# Changing a nanobody against a heavy metal transport/detoxification protein

A phenylalanine lies in a loop near the end of the target, a heavy metal transport/detoxification protein from *Pedosphaera parvula*. That loop, a helix and neighbouring strands form the site for a nanobody.

Target sequence, possibly a single domain: MLGTEDDMDKKNIANLSPEERLLETHVIEIDGMTCDSCVNIINDALQAVDGVKEVRVDRPNRRVHVTYDSSKTNIPALHDVLLDHGYRPTIFAEPAR

Starting nanobody: QVQLQESGGGLVQAGGSLRLSCTVSGRVFSNDLIGWFRQAAGKGREFVAAMFWGSDRSYHTDSVKGRFTISKDSAKNTMYLQMNSLKPEDTAVYYCAHARLQGTYLGEEDVLNWGQGTQVTVSS

The predicted pose of the binder on its target:
């Protein structure tokens, strides 16, 4: 048997409810997160998205951690919500390159 | 497994335009990206542009912003890179890439599948 832990991982996934198996956590770096009120605006905007389960705003690093149900929403939709509120997500390291 | 086939490369004079195509087969999920990297002679592969498959949102590196446009035709499972105002420094092999964003940033290490590459040569 190749790797008992691979079997355990597959069995752990198979034992999760459909909703739990679809939960994903993504970290988004955001331009424009410059104020204390930005934290609340970002948190409330993302929490309002159907399928978002948890939002943790990391203001010092200008990042937000979002846990979401991938059957109800997706990363592009989360990016759209941020853009609509004036916050620009980034997906590539600055080409300091 | 996702397979990618590029076309549209060639030789063009500076200031000219080319459109690259990438036909995508297999299942691509909405959080996955299809996009383009390029590799100039003697250099590493660098990100050019990408789109999430589930969205019309596009992302471009600063050096091509305003000159290159990425788009898709979902009915044909084809991604396009329209390259305008081409410069000699755009000369490279262009690779279509299927990637999954695992961390905060998209990098070469996130690419799950590469196309074969198509040569773009811009002469003065």
């Amino acid at each position: 048997m190749l790797g008992t832990e691979d079997d355990m991982d597959k069995k752990n996934i198979a034992n999760l409810s459909p909703e739990e198996r679809l939960l994903e956590t993504h970290v988004i770096e955001i331009d424009g997160m410059t104020c204390d009120s930005c934290v609340n605006i970002i948190n409330d905007a993302l929490q309002a998205v159907d399928g978002v389960k948890e939002v943790r705003v990391d203001r010092p690093n200008r990042r937000v951690h979002v846990t979401y149900d991938s059957s109800k929403t997706n990363i592009p939709a989360l990016h759209d919500v941020l853009l609509d509120h004036g916050y620009r997500p980034t997906i590539f390291a600055e080409p300091a390159r | 497994q996702v397979q990618l086939q590029e076309s549209g490369g060639g030789l063009v004079q500076a200031g000219g335009s080319l459109r690259l195509s990438c036909t995508v087969s297999g299942r691509v999920f909405s959080n996955d990206l299809i996009g383009w990297f390029r590799q100039a002679a003697g250099k590493g592969r660098e990100f050019v542009a990408a789109m999430f498959w589930g969205s019309d949102r596009s992302y471009h590196t600063d050096s091509v912003k305003g000159r290159f446009t990425i788009s898709k035709d979902s009915a044909k499972n084809t991604m396009y890179l329209q390259m305008n105002s081409l410069k000699p420094e755009d000369t490279a092999v262009y690779y279509c890439a299927h990637a999954r964003l695992q961390g905060t940033y998209l990098g070469e290490e996130d690419v799950l599948n590469w196309g074969q590459g198509t040569q773009v040569t811009v002469s003065s």

All structures and binding outcomes here come from computation, and none from measurement. Numbering is sequential along each chain, without an antibody scheme. Every change is in the nanobody, and each variant is compared with its parent, the best design so far.

## F to Y at position 52 and T to V at position 104

Together these changes are predicted to strengthen binding greatly. In CDR2, Y52 rests against target I75, P76 and H79, as phenylalanine did. In CDR3, threonine touched only target E29, whereas V104 also meets V27 and F92 and forms a backbone hydrogen bond with F92. Replacing a hydroxyl with a methyl plausibly suits these nonpolar neighbours, though the pair cannot separate the contributions. This variant becomes the parent.

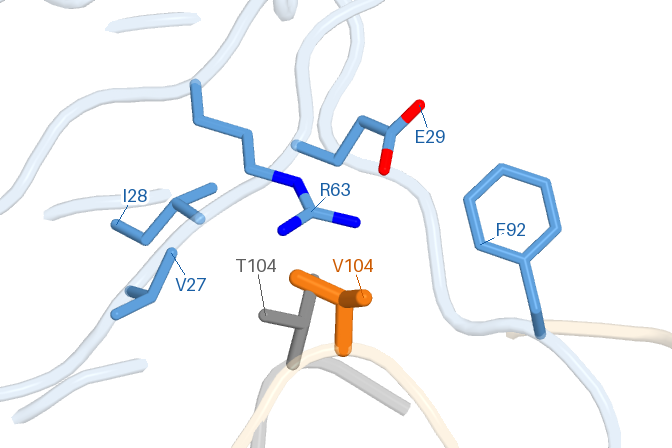
T to V at position 104, with the old side chain gray, the new one orange, and target V27, I28, E29, R63 and F92 blue. In every panel, a dashed line is a polar contact in that particular model; the discussion ignores those that don't recur across predictions.

## S to G at position 55

The modelled interface improves, and the change is kept. Serine in CDR2 lay against target P76, which glycine only grazes. Lost contact does not explain a gain, but glycine may let the loop turn more comfortably.

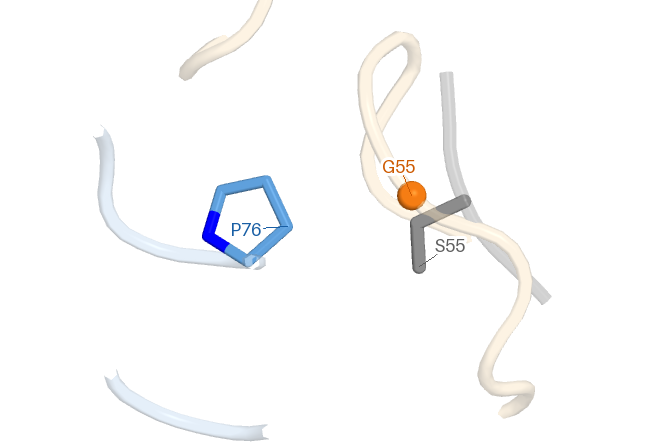
S to G at position 55, beside target P76.

## L to H at position 101

This variant is predicted to bind much worse. Leucine in CDR3 touched target H26 and I91, while histidine keeps only I91. Despite new backbone hydrogen bonds from neighbouring Q102, a polar ring seems a poor substitute for leucine.

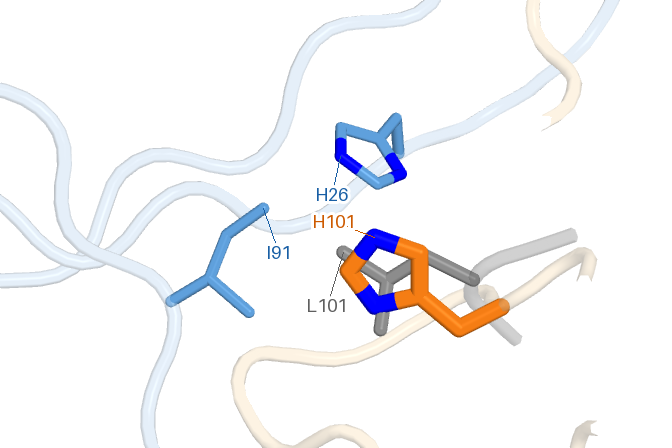
L to H at position 101, near target H26 and I91.

## A to M at position 50 and G to L at position 55

The modelled interface deteriorates sharply, and no reliable pose emerges. In the parent's CDR2, A50 has no consistent target contact and G55 skims target P76. Either larger side chain could crowd its surroundings.

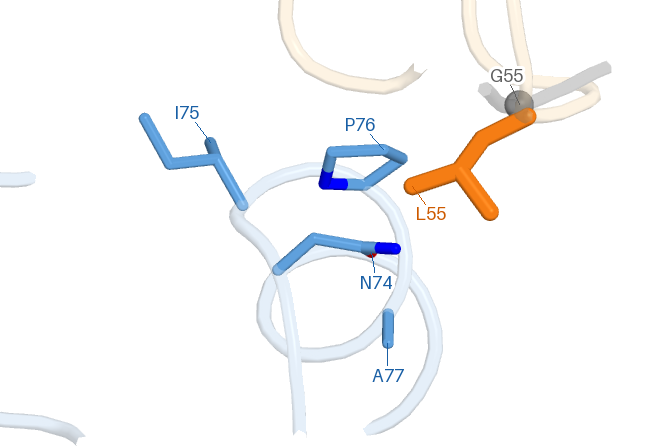
G to L at position 55, overlaid on the parent's pose near target N74, I75, P76 and A77.

## V to K at position 104

Lysine is predicted to weaken binding severely. Valine in the parent sits against target V27, E29 and R63. Lysine keeps E29 but loses V27 and brings positive charge near R63, where repulsion probably outweighs any attraction to the glutamate.

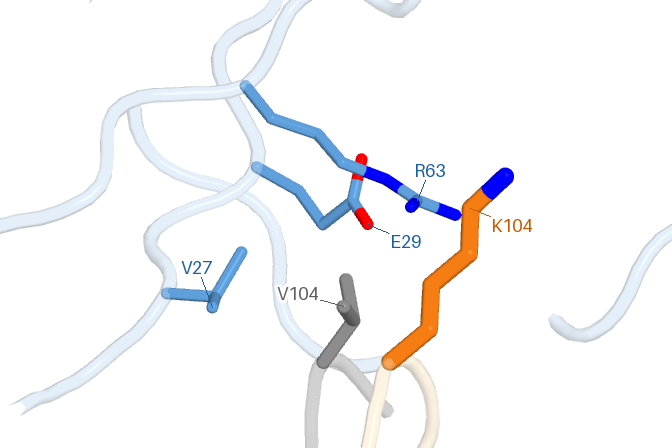
V to K at position 104, beside target V27, E29 and R63.

## V to D at position 104

Aspartate is also predicted to bind far worse, with no dependable pose. It might be repelled by target E29, and it offers V27 little nonpolar surface. A patch containing both charges appears to welcome neither.

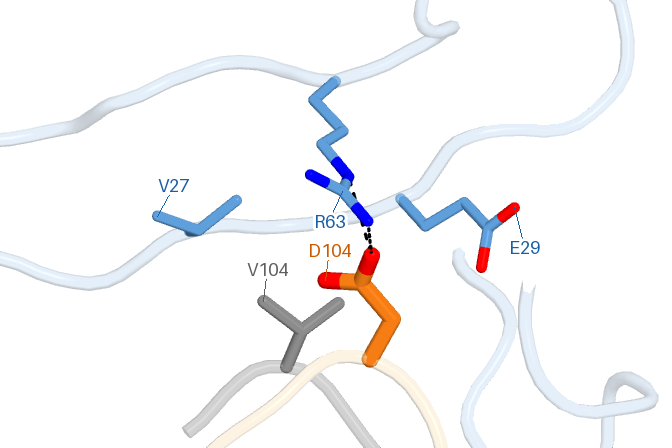
V to D at position 104, with target V27, E29 and R63.

## Y to D at position 59

A large loss of binding is predicted. Tyrosine in CDR2 hydrogen-bonds to target H79 and lies against H79 and I91. The shorter aspartate keeps I91 and bonds to the F92 backbone, but leaves H79. Nanobody R57 picks up that histidine, apparently without compensating.

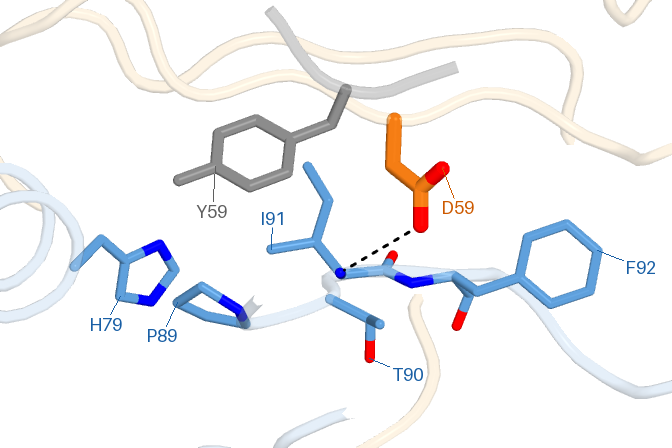
Y to D at position 59, among target H79, P89, T90, I91 and F92.

## N to W at position 31

The modelled interface deteriorates greatly, leaving no trustworthy pose. Asparagine in CDR1 hydrogen-bonds to target E24, Y68 and the backbone of I75. Its small amide can both donate and accept hydrogen bonds, an arrangement that bulky tryptophan probably cannot reproduce.

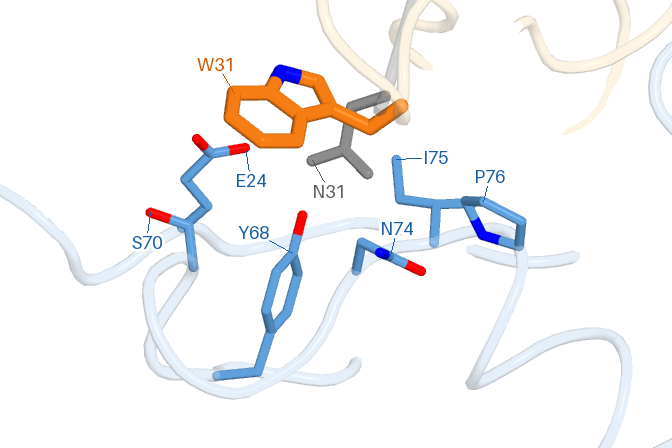
N to W at position 31, overlaid on the parent's pose near target E24, Y68, N74 and I75.

## L to G at position 106

Glycine here is predicted to weaken binding greatly. The backbone hydrogen bond from this CDR3 residue to target I91 disappears, the pose shifts, and nanobody V104 leaves target V27 and E29. Glycine can make the same backbone bond in principle, so its flexibility may be what unsettles the loop.

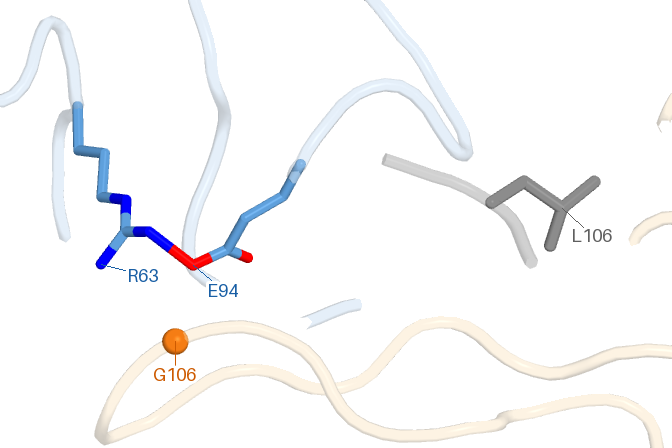
L to G at position 106, with the parent overlaid on the new pose near target R63 and E94.

## G to S at position 55 and V to F at position 104

This pair is predicted to bind much worse. Serine regains contact with target P76, while phenylalanine keeps target V27 and R63 but loses E29. Nanobody Y59 also stops resting against target H79. Either change could contribute.

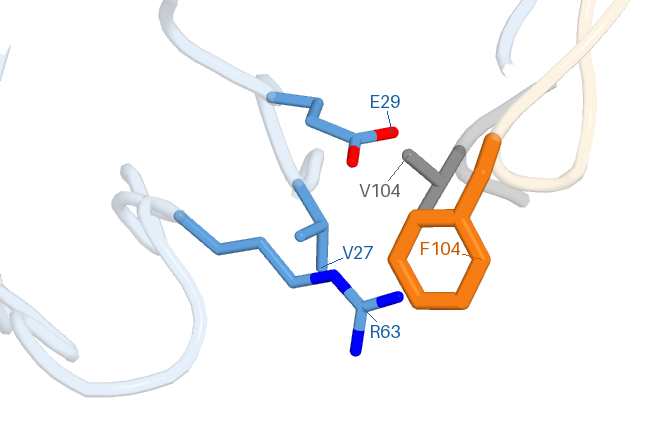
V to F at position 104 in the double variant, near target V27, E29 and R63.

## V to F at position 104

Alone, phenylalanine is predicted to weaken binding, though less than the pair did. It again loses target E29, suggesting that the ring fits less well than compact valine. The milder loss also supports glycine over serine at position 55.

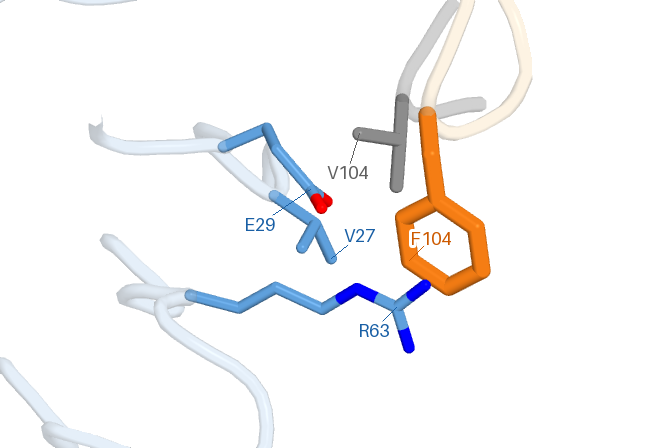
V to F at position 104 alone, near target V27, E29 and R63.

## Y to H at position 59

The modelled interface deteriorates. Histidine gives up tyrosine's contacts with target H79 and I91, instead touching F92 and hydrogen-bonding to E94. A polar ring is evidently not enough, perhaps because this one lacks tyrosine's reach.

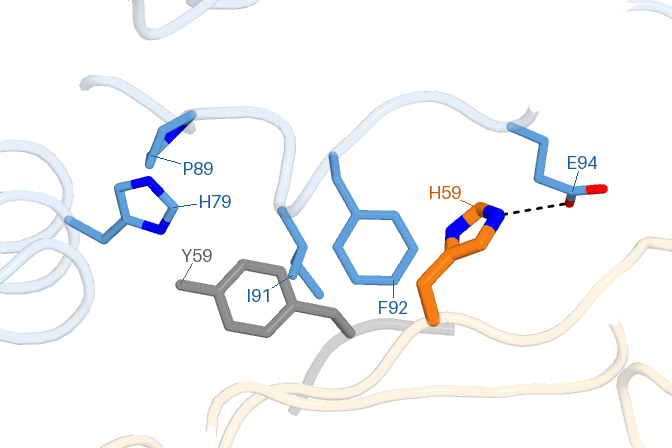
Y to H at position 59, among target H79, I91, F92 and E94.

## Y to N at position 105 and L to F at position 106

These CDR3 changes are predicted to weaken binding. Y105 hydrogen-bonded to target E29 and covered F92 and A93, which asparagine scarcely reaches. F106 touches target I91, but its backbone bond moves from I91 to A93. Either the lost ring or the altered pairing could be responsible.

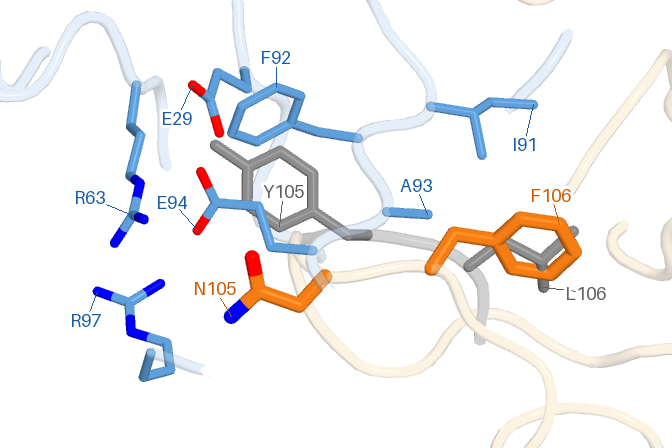
Y to N at position 105 and L to F at position 106, near target E29, I91, F92 and A93.

## S to K at position 30 and L to E at position 101

The variant is predicted to bind far worse, and its pose is uncertain. In the parent, S30 of CDR1 touches target N74, and L101 touches target H26 and I91. Charge beside nonpolar I91 is plausibly costly, but the lysine may share responsibility.

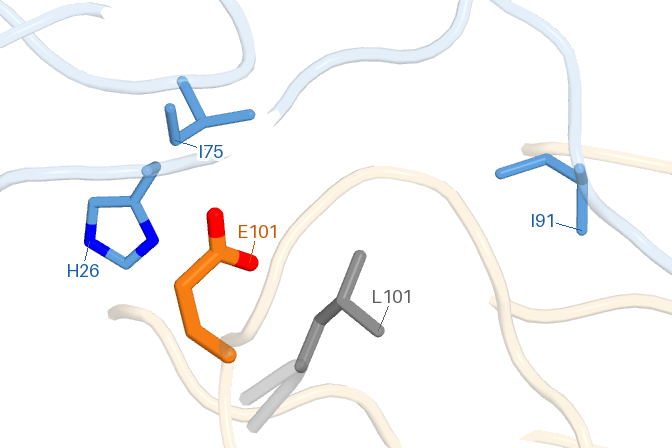
L to E at position 101, near target H26, I75 and I91.

## R to I at position 57

Isoleucine is predicted to strengthen binding. This CDR2 arginine formed a salt bridge with target D80 in the starting design, but in the parent it bonds to the P89 backbone, close to positively charged R88. Isoleucine removes that likely repulsion and settles against H79 and L83 on the target helix. Nanobody Y59 also gains target P89 and T90. This variant becomes the parent.

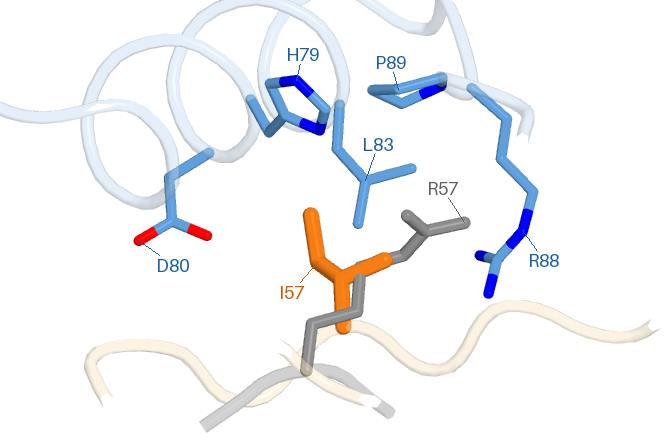
R to I at position 57, among target H79, D80, L83, R88 and P89.

## Y to M at position 59

The modelled interface deteriorates sharply. Tyrosine now spans target H79, P89, T90 and I91, whereas methionine keeps only I91 and loses the hydrogen bond. Like aspartate and histidine, it leaves H79, suggesting that tyrosine's ring and hydroxyl work together.

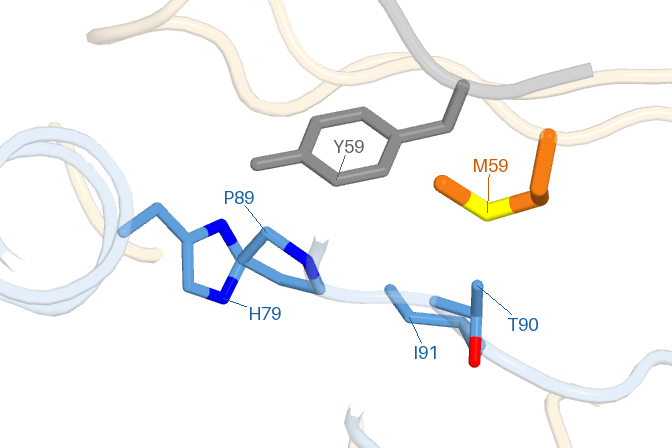
Y to M at position 59, near target H79, P89, T90 and I91.

## I to Y at position 57 and Y to M at position 105

This combination is predicted to bind worse. Y57 keeps target L83 but loses H79. M105 touches target F92 and A93, where tyrosine reached F92, E94 and P95, and nanobody V104 loses its backbone bond to F92. The cost cannot be assigned to either change alone.

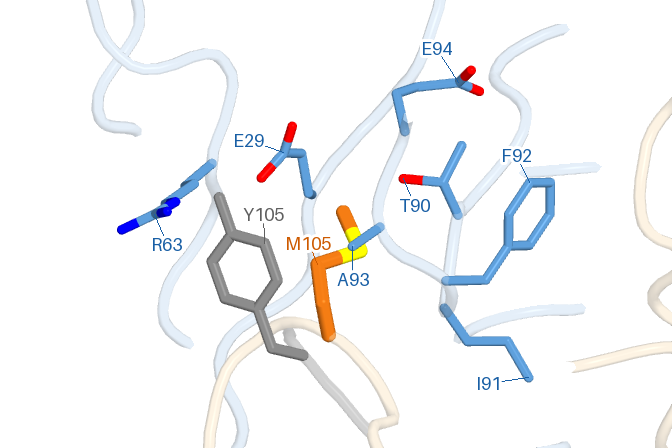
Y to M at position 105, near target I91, F92, A93 and E94.

## Y to F at position 52

Predicted binding is essentially unchanged, and the parent is retained. Both rings lie against target I75, P76, H79 and I91, so the hydroxyl seems dispensable. This points to V104 as the main source of the first variant's gain, although the surrounding sequence has since changed.

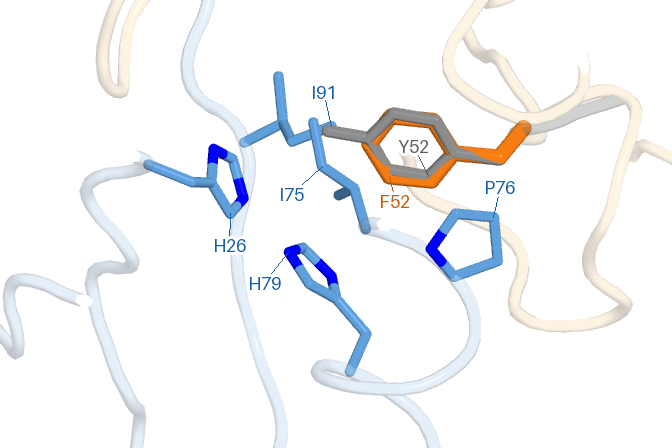
Y to F at position 52, among target I75, P76, H79 and I91.

## The final design

The best design carries F to Y at position 52, S to G at position 55, R to I at position 57 and T to V at position 104. It is predicted to bind far better than the starting nanobody, with a confidently modelled interface.

Final nanobody: QVQLQESGGGLVQAGGSLRLSCTVSGRVFSNDLIGWFRQAAGKGREFVAAMYWGGDISYHTDSVKGRFTISKDSAKNTMYLQMNSLKPEDTAVYYCAHARLQGVYLGEEDVLNWGQGTQVTVSS

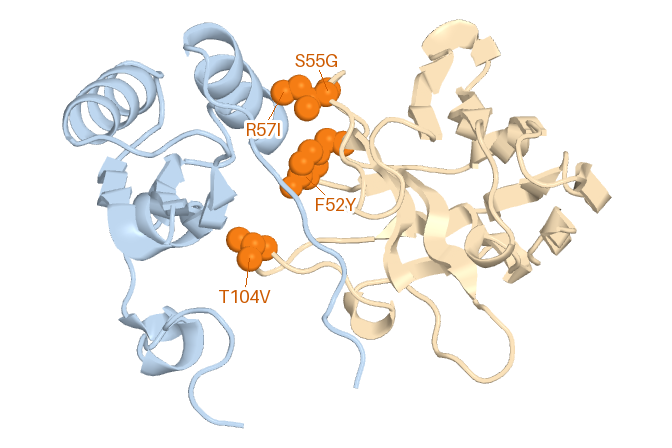
The final complex, with the target pale blue, the nanobody pale orange and the changed side chains as orange spheres.

## What this target wants from a binder

Along the target helix, the predictions favor an aromatic ring at nanobody position 52 and isoleucine at 57, with glycine at 55 between them. They favor tyrosine at 59, linking target H79 to the loop around I91, and asparagine at 31, hydrogen-bonding to target Y68 and the I75 backbone.

In CDR3, they favor leucine at 101 against target I91 and compact, uncharged valine at 104 beside target V27, E29 and R63. The backbones of 104 and 106 pair with the target's F92 loop, which nanobody F47 and Y105 also touch. Keeping tyrosine at 105 looks prudent, though it was changed only in combinations.

The predictions disfavor either charge or a large ring at 104, histidine at 101, glycine at 106, tryptophan at 31, joint enlargement of 50 and 55, and replacements at 59 that let go of target H79.